Shaping a minibinder for a viral DUF7352 domain-containing protein

Target sequence: MKTIHRFPLRFIGDTELDLPKSAQVLSLTLHPNGQSMLYCVVDEGDTNKRKVTVRGIMTGEGFELEELGRVPFFLGTLNSLDGFVSHFFITEDTKFHIKRIDHV

Starting binder, 93 residues: GKLREYDKAFEKALKGASPEVKRLARRARRDMKRFVRRMRRKAKKGISEEEFYREIRRARREFVRRYRGPDPEFNRLMAILLYGYLSPDVIYD

Modelled complex:
């Protein structure tokens, strides 16, 4: 059985998450209160967790491409309530690759 | 804690900035730290999540109005203050 979980993210810099290995990225959105949220579809009762790092990088901020890992995963772009823009990536370079839920 | 991490990021981002940008950015940081201390006191006494984020949004809007300028480097410093210092990570640390 599937369910949807949400995970708050830092708008800039790194957020370390404990995601179920079954997690598939659903959406990235701004909560009306200003929080950045990552939504994932997960298997209910999945106890097999792993650490995943999500990085928010601002438009115009310098970074090294290697910081995003071997196979970077672009999650999306959010506009803050105050007009700042951050671009979000999964930066962990591991055997486990999180996928979008885009096949039904 | 987390405040020290953001202080390090702030000082790193200041490197190479003009003296005027440094003065303005450091003033903004002092103001932000005072607000963070006030928020920490409210959090210790109990504050709802709704009120917490209402206060945060109000403060961010005021700081942008007061400090945001055309300089991209200063706006990055502003973002560290608004989304690093003024965050649950720092306030509930």
């Amino acid at each position: 059985m599937k369910t949807i979980h949400r995970f708050p993210l830092r708008f800039i810099g790194d957020t370390e998450l404990d995601l179920p290995k079954s997690a598939q990225v659903l959406s990235l959105t701004l909560h009306p209160n200003g929080q950045s949220m990552l939504y994932c579809v997960v298997d209910e009762g999945d106890t097999n967790k792993r650490k995943v790092t999500v990085r928010g990088i601002m438009t115009g901020e310098g970074f090294e491409l290697e910081e995003l890992g071997r196979v970077p995963f672009f999650l999306g772009t959010l506009n803050s309530l105050d007009g700042f823009v951050s671009h979000f990536f999964i930066t962990e370079d591991t055997k486990f690759h999180i996928k979008r839920i885009d096949h039904v | 804690g987390k405040l020290r991490e953001y202080d390090k990021a702030f000082e790193k981002a200041l490197k190479g900035a003009s003296p005027e940008v440094k003065r303005l950015a450091r003033r903004a940081r002092r103001d932000m730290k005072r607000f963070v201390r006030r928020m920490r006191r409210k959090a210790k006494k109990g504050i709802s999540e709704e009120e917490f984020y209402r206060e945060i949004r109000r403060a961010r809007r005021e700081f942008v109005r007061r400090y945001r300028g055309p300089d991209p480097e200063f706006n990055r410093l502003m973002a560290i203050l608004l989304y690093g210092y003024l965050s649950p990570d720092v306030i509930y640390d």

The target site spans strands and loops. Hydrophobic Phe11, Met58 and Phe84 lie alongside polar Asn33, Gln35 and Ser80 and charged Arg10 and Asp82. The starting binder meets it mainly with helices 3 and 4.

All structures and outcomes here are computed, and none has been measured in an experiment. Each step is compared with the working design, the best so far, and its replacements are dropped unless stated otherwise. Residues below belong to the binder unless marked as the target's.

1. If we make Arg60Lys/Arg68Tyr/Asp89Ala, do we lose affinity? Yes, predicted affinity falls sharply. Beforehand, Arg60 in helix 3 grazes target Asp82, loop residue Arg68 hydrogen-bonds to that aspartate's backbone, and Asp89 in helix 5 forms a salt bridge with target Arg10. The variant cannot be placed reliably, so blaming the loss of these polar links is only an inference.

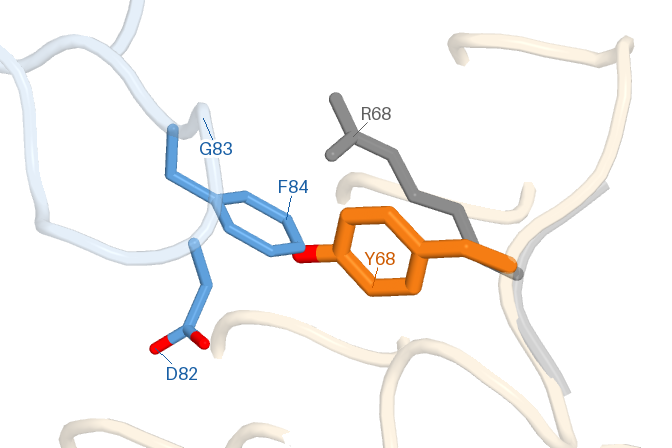
Arg68Tyr, laid onto the earlier pose near target Asp82 and Phe84, with the old side chain gray, the new one orange and target residues blue. These views use one predicted model apiece and draw its polar contacts as dashes; the description keeps to bonds found in a majority of the models.

2. Would swapping the working design for the Phe74Met/Asp89Trp variant improve our hit? Yes, an improvement is predicted. Trp89 trades the salt bridge for packing against target Pro8, Leu9 and Arg10, a stretch that plausibly suits a broad ring. In helix 1, Lys2 now packs against target Arg10, Glu5 forms a salt bridge with it and Tyr6 hydrogen-bonds to it. Position 74 in helix 4 makes no lasting contact either way. Both replacements are carried forward.

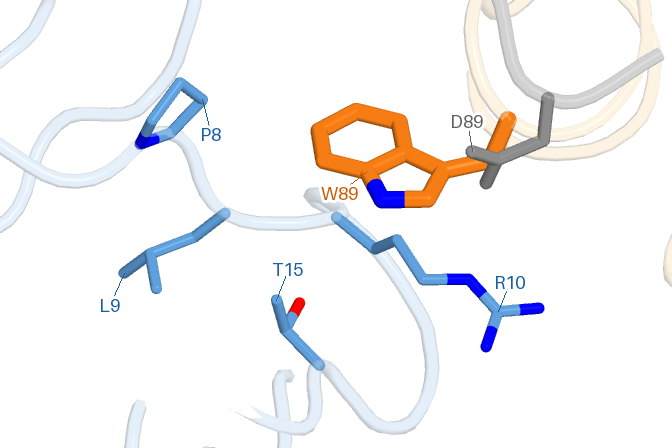
Asp89Trp beside target Pro8, Leu9 and Arg10.

3. Before we order Tyr6Phe/Leu82Ile, does it hurt binding? Yes, modelled binding suffers badly, and no dependable pose emerges. In the working design, Tyr6 hydrogen-bonds to target Arg10 and the backbone of target Ile12, while Leu82 in helix 4 rests against target Phe84. Phenylalanine lacks the hydroxyl and isoleucine branches closer to the backbone, so either could be responsible.

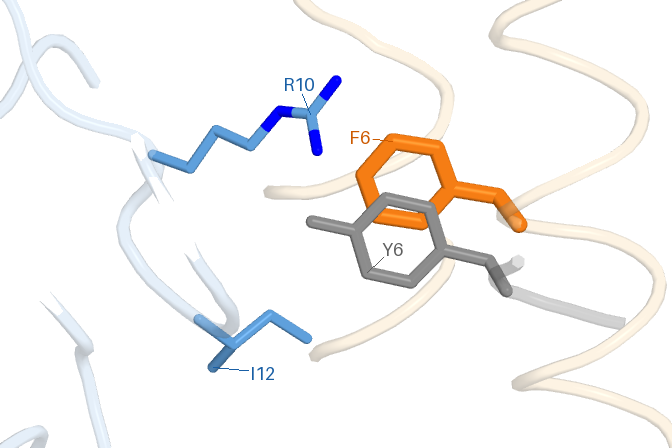
Tyr6Phe with target Arg10 and Ile12.

4. Plainly put, does Lys2Arg/Glu5Thr/Asn75Asp help or harm binding? It harms predicted binding. Thr5 gives up the salt bridge to target Arg10, Arg2 brings a like charge near that residue where Lys2 packed, and Tyr6 stops packing there. Position 75 in helix 4 only brushes target Phe84, before and after. A looser hold on target Arg10 is a likely cause.

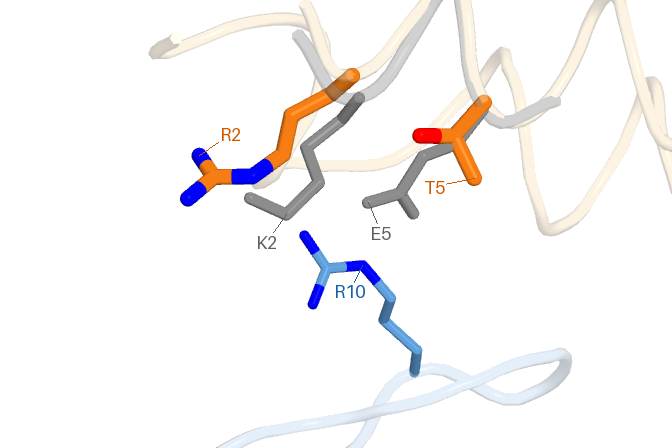
Lys2Arg/Glu5Thr around target Arg10.

5. How does binding shift, if at all, with Glu5Phe/Glu49Asn? Computed binding shifts far downward. Phe5 lies against target Arg10 but cannot pair with its charge, and Tyr6 loses its hydrogen bonds. In helix 3, Asn49 drops a faint contact with target Gln35. Arg76 in helix 4 gains contacts with target Met58, Gly60 and Glu61, which apparently do not compensate.

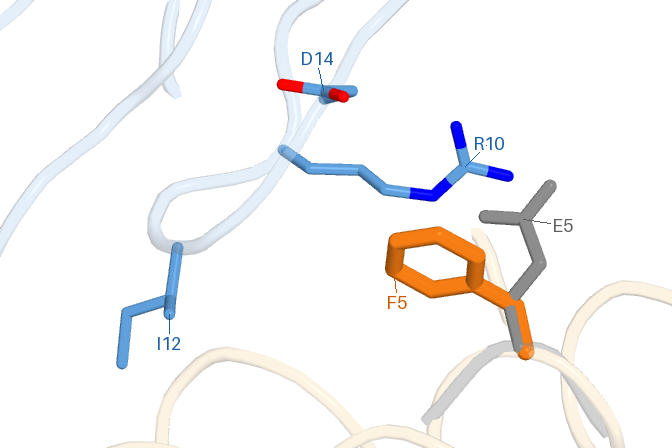
Glu5Phe near target Arg10, Ile12 and Asp14, with the old binder laid onto the new pose.

6. Is the Tyr6Phe/Val64Ile/Leu82Glu variant a poorer binder than the working design? Yes, it is predicted to be much poorer, with no trustworthy placement. The Tyr6 hydroxyl goes again, and Val64, which meets target Asp82 from helix 3, grows bulkier. Glu82 puts a charge where leucine covered target Phe84, which is probably costly, though the effects cannot be separated.

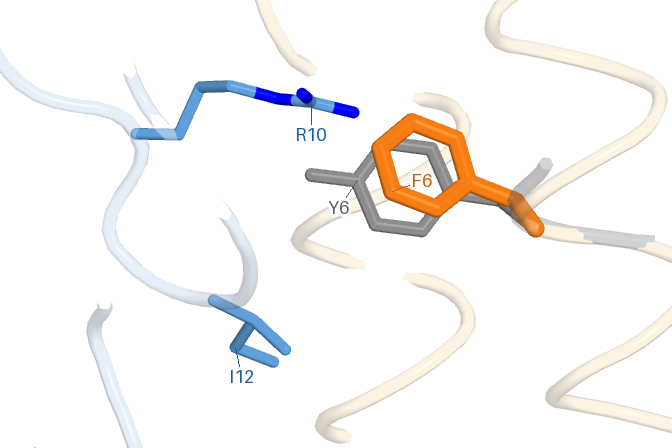
Tyr6Phe, laid onto the earlier pose beside target Arg10 and Ile12.

7. If we make Glu5Ala/Tyr53His, do we lose affinity? Yes, expected affinity drops steeply. Tyr53 in helix 3 packs against target Asn33 and Gln35 and hydrogen-bonds to the latter, whereas the shorter histidine reaches only target Asn33. Ala5 forfeits the salt bridge, and the Tyr6 hydrogen bonds vanish too. Two separate polar anchors seem to weaken together.

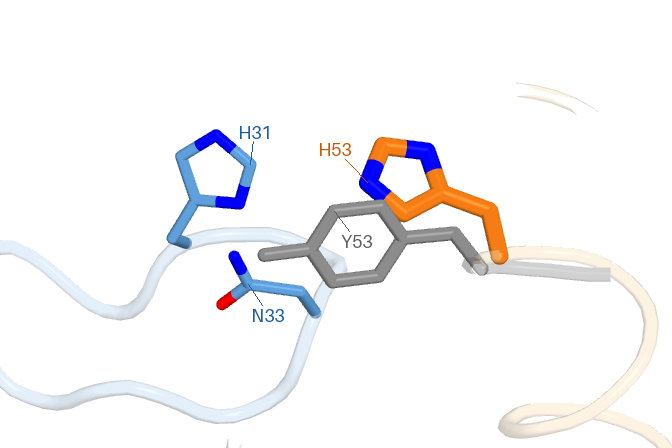
Tyr53His near target His31 and Asn33, with the old binder laid onto the new pose.

8. Would moving to Arg57Gln/Met78Leu improve our hit? Yes, modelled binding improves. Gln57 in helix 3 keeps arginine's packing and backbone hydrogen bond at target Asn33 and adds a bond to the backbone of target Pro32. Leu78 in helix 4 settles against target Phe84, which methionine only skimmed. Either closer fit could explain the gain, and both replacements join the working design.

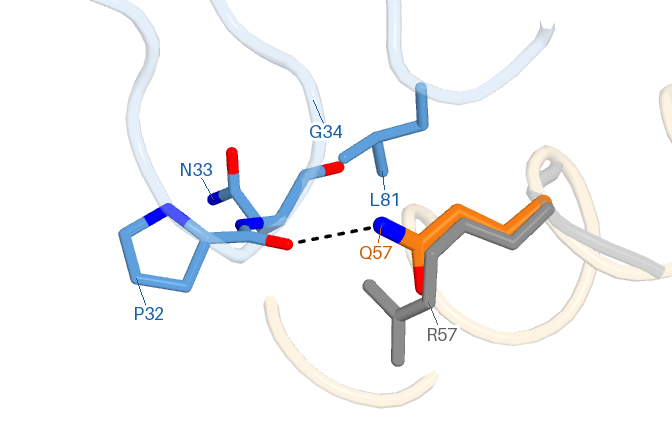
Arg57Gln with target Pro32, Asn33, Gly34 and Leu81.

9. Before Ala9Leu/Met32Ile/Arg38Glu goes on the order sheet, does it hurt binding? No, it is predicted to help. Leu9 in helix 1 lightly touches target Ile12 and Glu61, which alanine did not, while positions 32 and 38 in helix 2 stay off the interface. Val64 gains packing with target Phe84, Ile80 takes over from Ala79 at target Met58, and Tyr83 leaves target Ile12. These small shifts do not clearly explain the gain. All three replacements are kept.

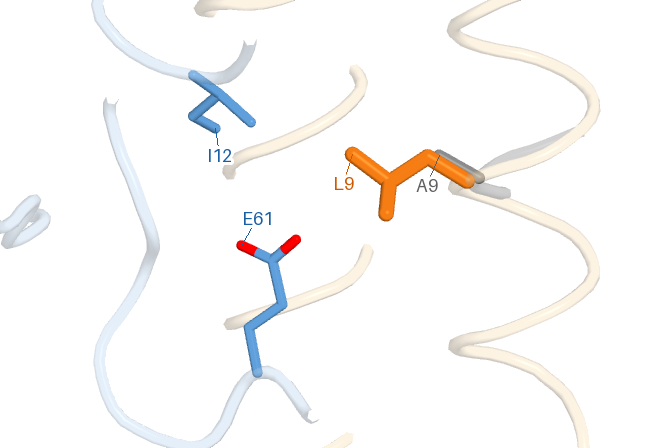
Ala9Leu beside target Ile12 and Glu61.

10. Does Lys12Gly/Glu49Lys/Trp89Arg help or harm binding? It greatly harms computed binding. Arg89 loses tryptophan's packing with target Pro8 and Leu9 and sets a positive charge against target Arg10, probably a repulsive pairing. Gly12 loses lysine's hydrogen bond to the backbone of target Gly62 and may loosen helix 1. Position 49 no longer grazes target Gln35.

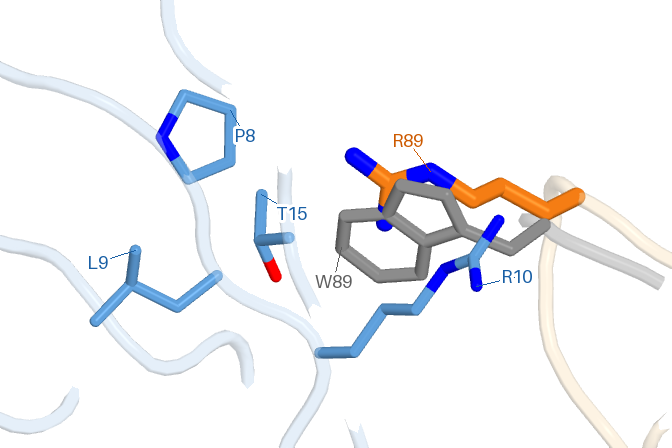
Trp89Arg with target Pro8, Leu9 and Arg10.

11. Which way, if any, does binding shift with Glu5Lys/Arg60Leu? It shifts far downward in the prediction, leaving the pose uncertain. Arg60 has only glancing contacts with target Gly34 and Asp82 to lose, whereas Glu5 pairs with target Arg10. Reversing that charge is the likelier cause, though it is not tested alone.

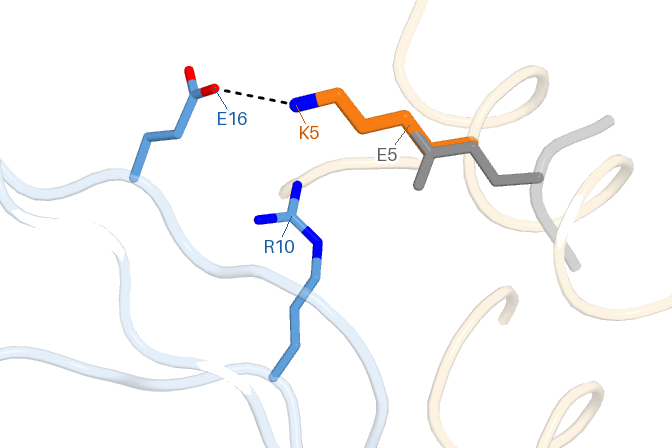
Glu5Lys near target Arg10 and Glu16.

12. Is the Arg60Gln/Tyr83Trp variant a poorer binder than the working design? Yes, it is modelled as poorer. Tyr83 in helix 4 packs against target Phe11, Ser80 and Phe84 and hydrogen-bonds to target Ser80 and Asp82. Tryptophan keeps the packing and reaches target Gly34 but makes neither bond, suggesting that a larger ring cannot stand in for the hydroxyl. Gln60 loses arginine's faint contacts.

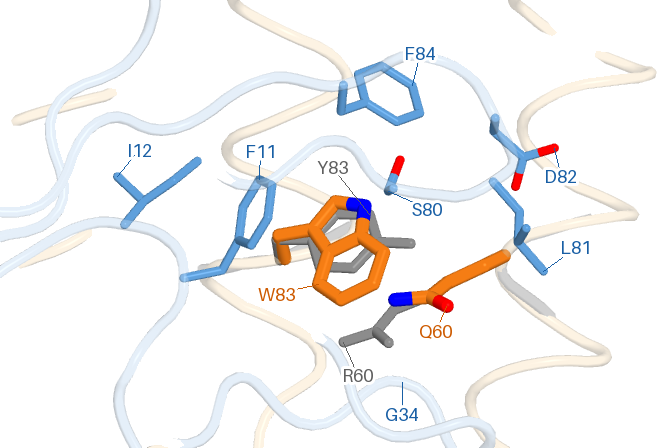
Arg60Gln/Tyr83Trp among target Phe11, Gly34, Ser80, Asp82 and Phe84.

13. If we make Glu5Tyr/Ala79Ser, do we lose affinity? Yes, predicted affinity falls. Tyr5 rests against target Gly13 instead of pairing with target Arg10. Ser79 in helix 4 meets target Phe84 as alanine did, although its hydroxyl may suit that hydrophobic surface less well. The missing salt bridge is the more visible loss.

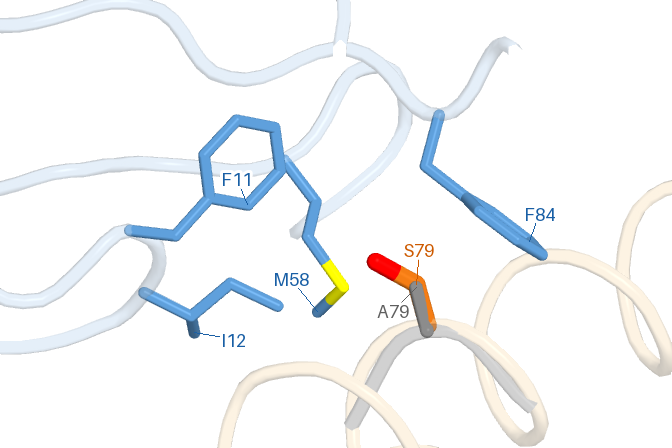
Ala79Ser with target Phe11, Ile12, Met58 and Phe84.

14. Would swapping in Tyr53Leu/Tyr83Thr improve our hit? No, a large setback is predicted. Leu53 retains only target Asn33 and Thr83 only target Phe11, so the hydrogen bonds of both tyrosines disappear with much of their packing. Tyr6 also lets go of target Ile12. The smaller side chains seem unable to span these surfaces.

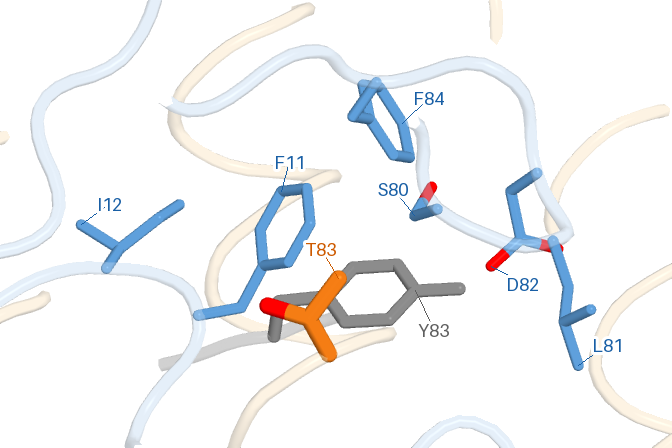
Tyr83Thr among target Phe11, Ser80, Asp82 and Phe84.

15. Before we order Tyr53Asn/Leu78Tyr, does it hurt binding? Yes, expected binding suffers severely. Asn53 touches target Asn33 but misses target Gln35, suggesting that polarity without reach is insufficient. Tyr78 lies against target Phe84 as leucine did, though its bulk may disturb the fit. Tyr6 loses target Ile12, and a new salt bridge from Arg76 to target Glu61 does not rescue the variant.

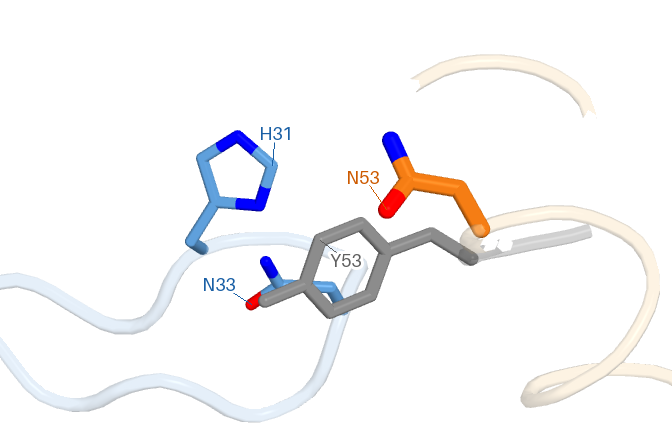
Tyr53Asn near target His31 and Asn33, with the old binder laid onto the new pose.

16. In plain terms, does Gln57His/Arg76His/Ala79Tyr help or harm? It does great harm to modelled binding. Position 57 moves from target Asn33 to target Leu81, and His76 keeps target Met58 but loses target Gly60. Tyr79 reaches beyond target Phe84 to target Phe11, Ile12 and Met58, and hydrogen-bonds to target Ser86 and the backbone of target Val85. The contacts do not explain so large a fall, though crowding by the tyrosine is possible.

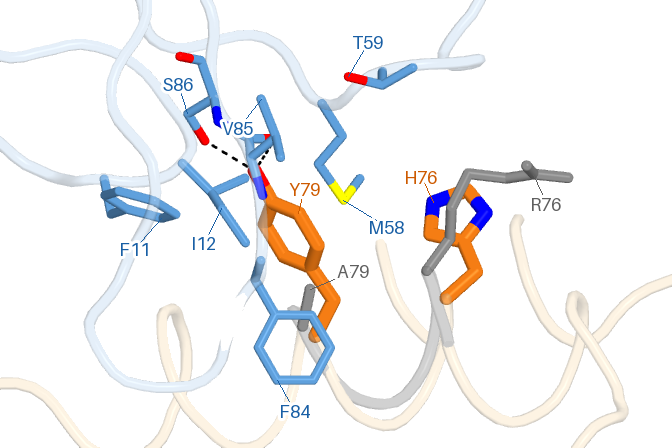
Arg76His/Ala79Tyr among target Phe11, Ile12, Met58, Phe84, Val85 and Ser86.

17. How does binding shift, if at all, with Gln57Arg/Asn75His/Arg76Met? Computed binding hardly moves. Arg57 adds a backbone hydrogen bond at target Asn33 and reaches target Leu81. His75 sits more firmly against target Phe84, while Arg68 loses its packing there. Met76 keeps target Met58 and Gly60 and adds target Glu61, so length may matter more than charge at that position. The working design stays as it is.

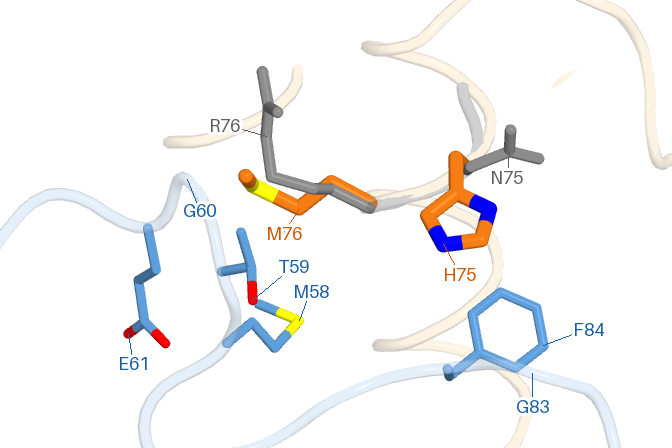
Asn75His/Arg76Met with target Met58, Gly60, Glu61 and Phe84.

18. Is the Lys2Arg/Gln57Lys variant a poorer binder than the working design? No, it is predicted to be about equivalent, and it is not adopted. Arg2, like lysine, lies against target Arg10 despite their shared charge. Lys57 keeps target Asn33 and adds target Leu81. This tolerance hints that Lys2Arg is not the main problem in step 4.

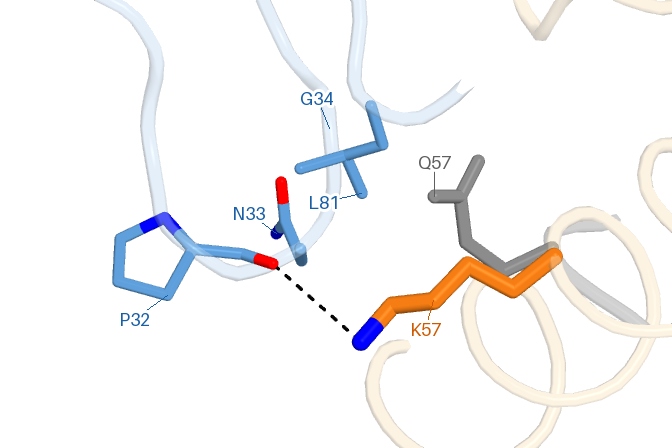
Gln57Lys beside target Pro32, Asn33, Gly34 and Leu81.

The best design overall combines steps 2, 8 and 9 as Ala9Leu/Met32Ile/Arg38Glu/Arg57Gln/Phe74Met/Met78Leu/Asp89Trp. Its interface is modelled with confidence, and it is predicted to bind far better than the start.

Final sequence: GKLREYDKLFEKALKGASPEVKRLARRARRDIKRFVREMRRKAKKGISEEEFYREIQRARREFVRRYRGPDPEMNRLLAILLYGYLSPWVIYD

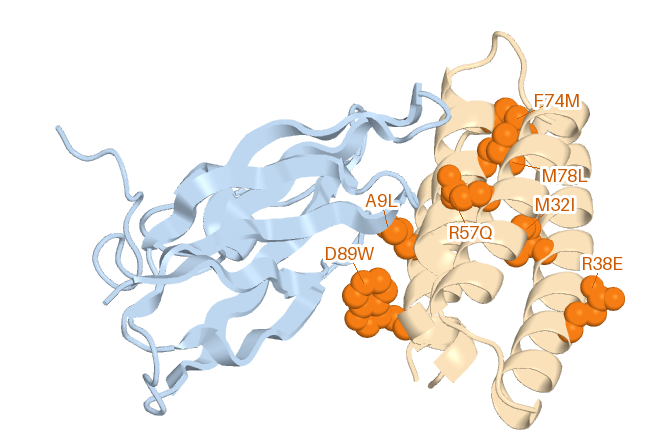
The whole final complex, with the target pale blue, the binder pale orange and side chains that differ from the start as orange spheres.

What does this target want? Every step combines replacements, so single-position lessons remain inferences. The predictions favor hydrophobic cover for target Phe84 and Met58, supplied by Val64, Leu78, a small Ala79, Ile80 and Leu82. They favor tyrosines at 53 and 83, which both pack and hydrogen-bond, the first to target Gln35 and the second to target Ser80 and Asp82. Around target Arg10 they favor glutamate at 5 and a broad aromatic ring at 89. Tyr6, Lys12 and Arg68 appear worth keeping for their hydrogen bonds to the target backbone.

There is some predicted freedom at 2 (lysine or arginine), 57 (glutamine, arginine or lysine) and 76 (arginine or methionine). The predictions disfavor variants that remove the acid at 5, put a positive charge at 5 or 89, replace the tyrosines at 6, 53 or 83, alter Leu82 or enlarge Ala79, even when new contacts appear.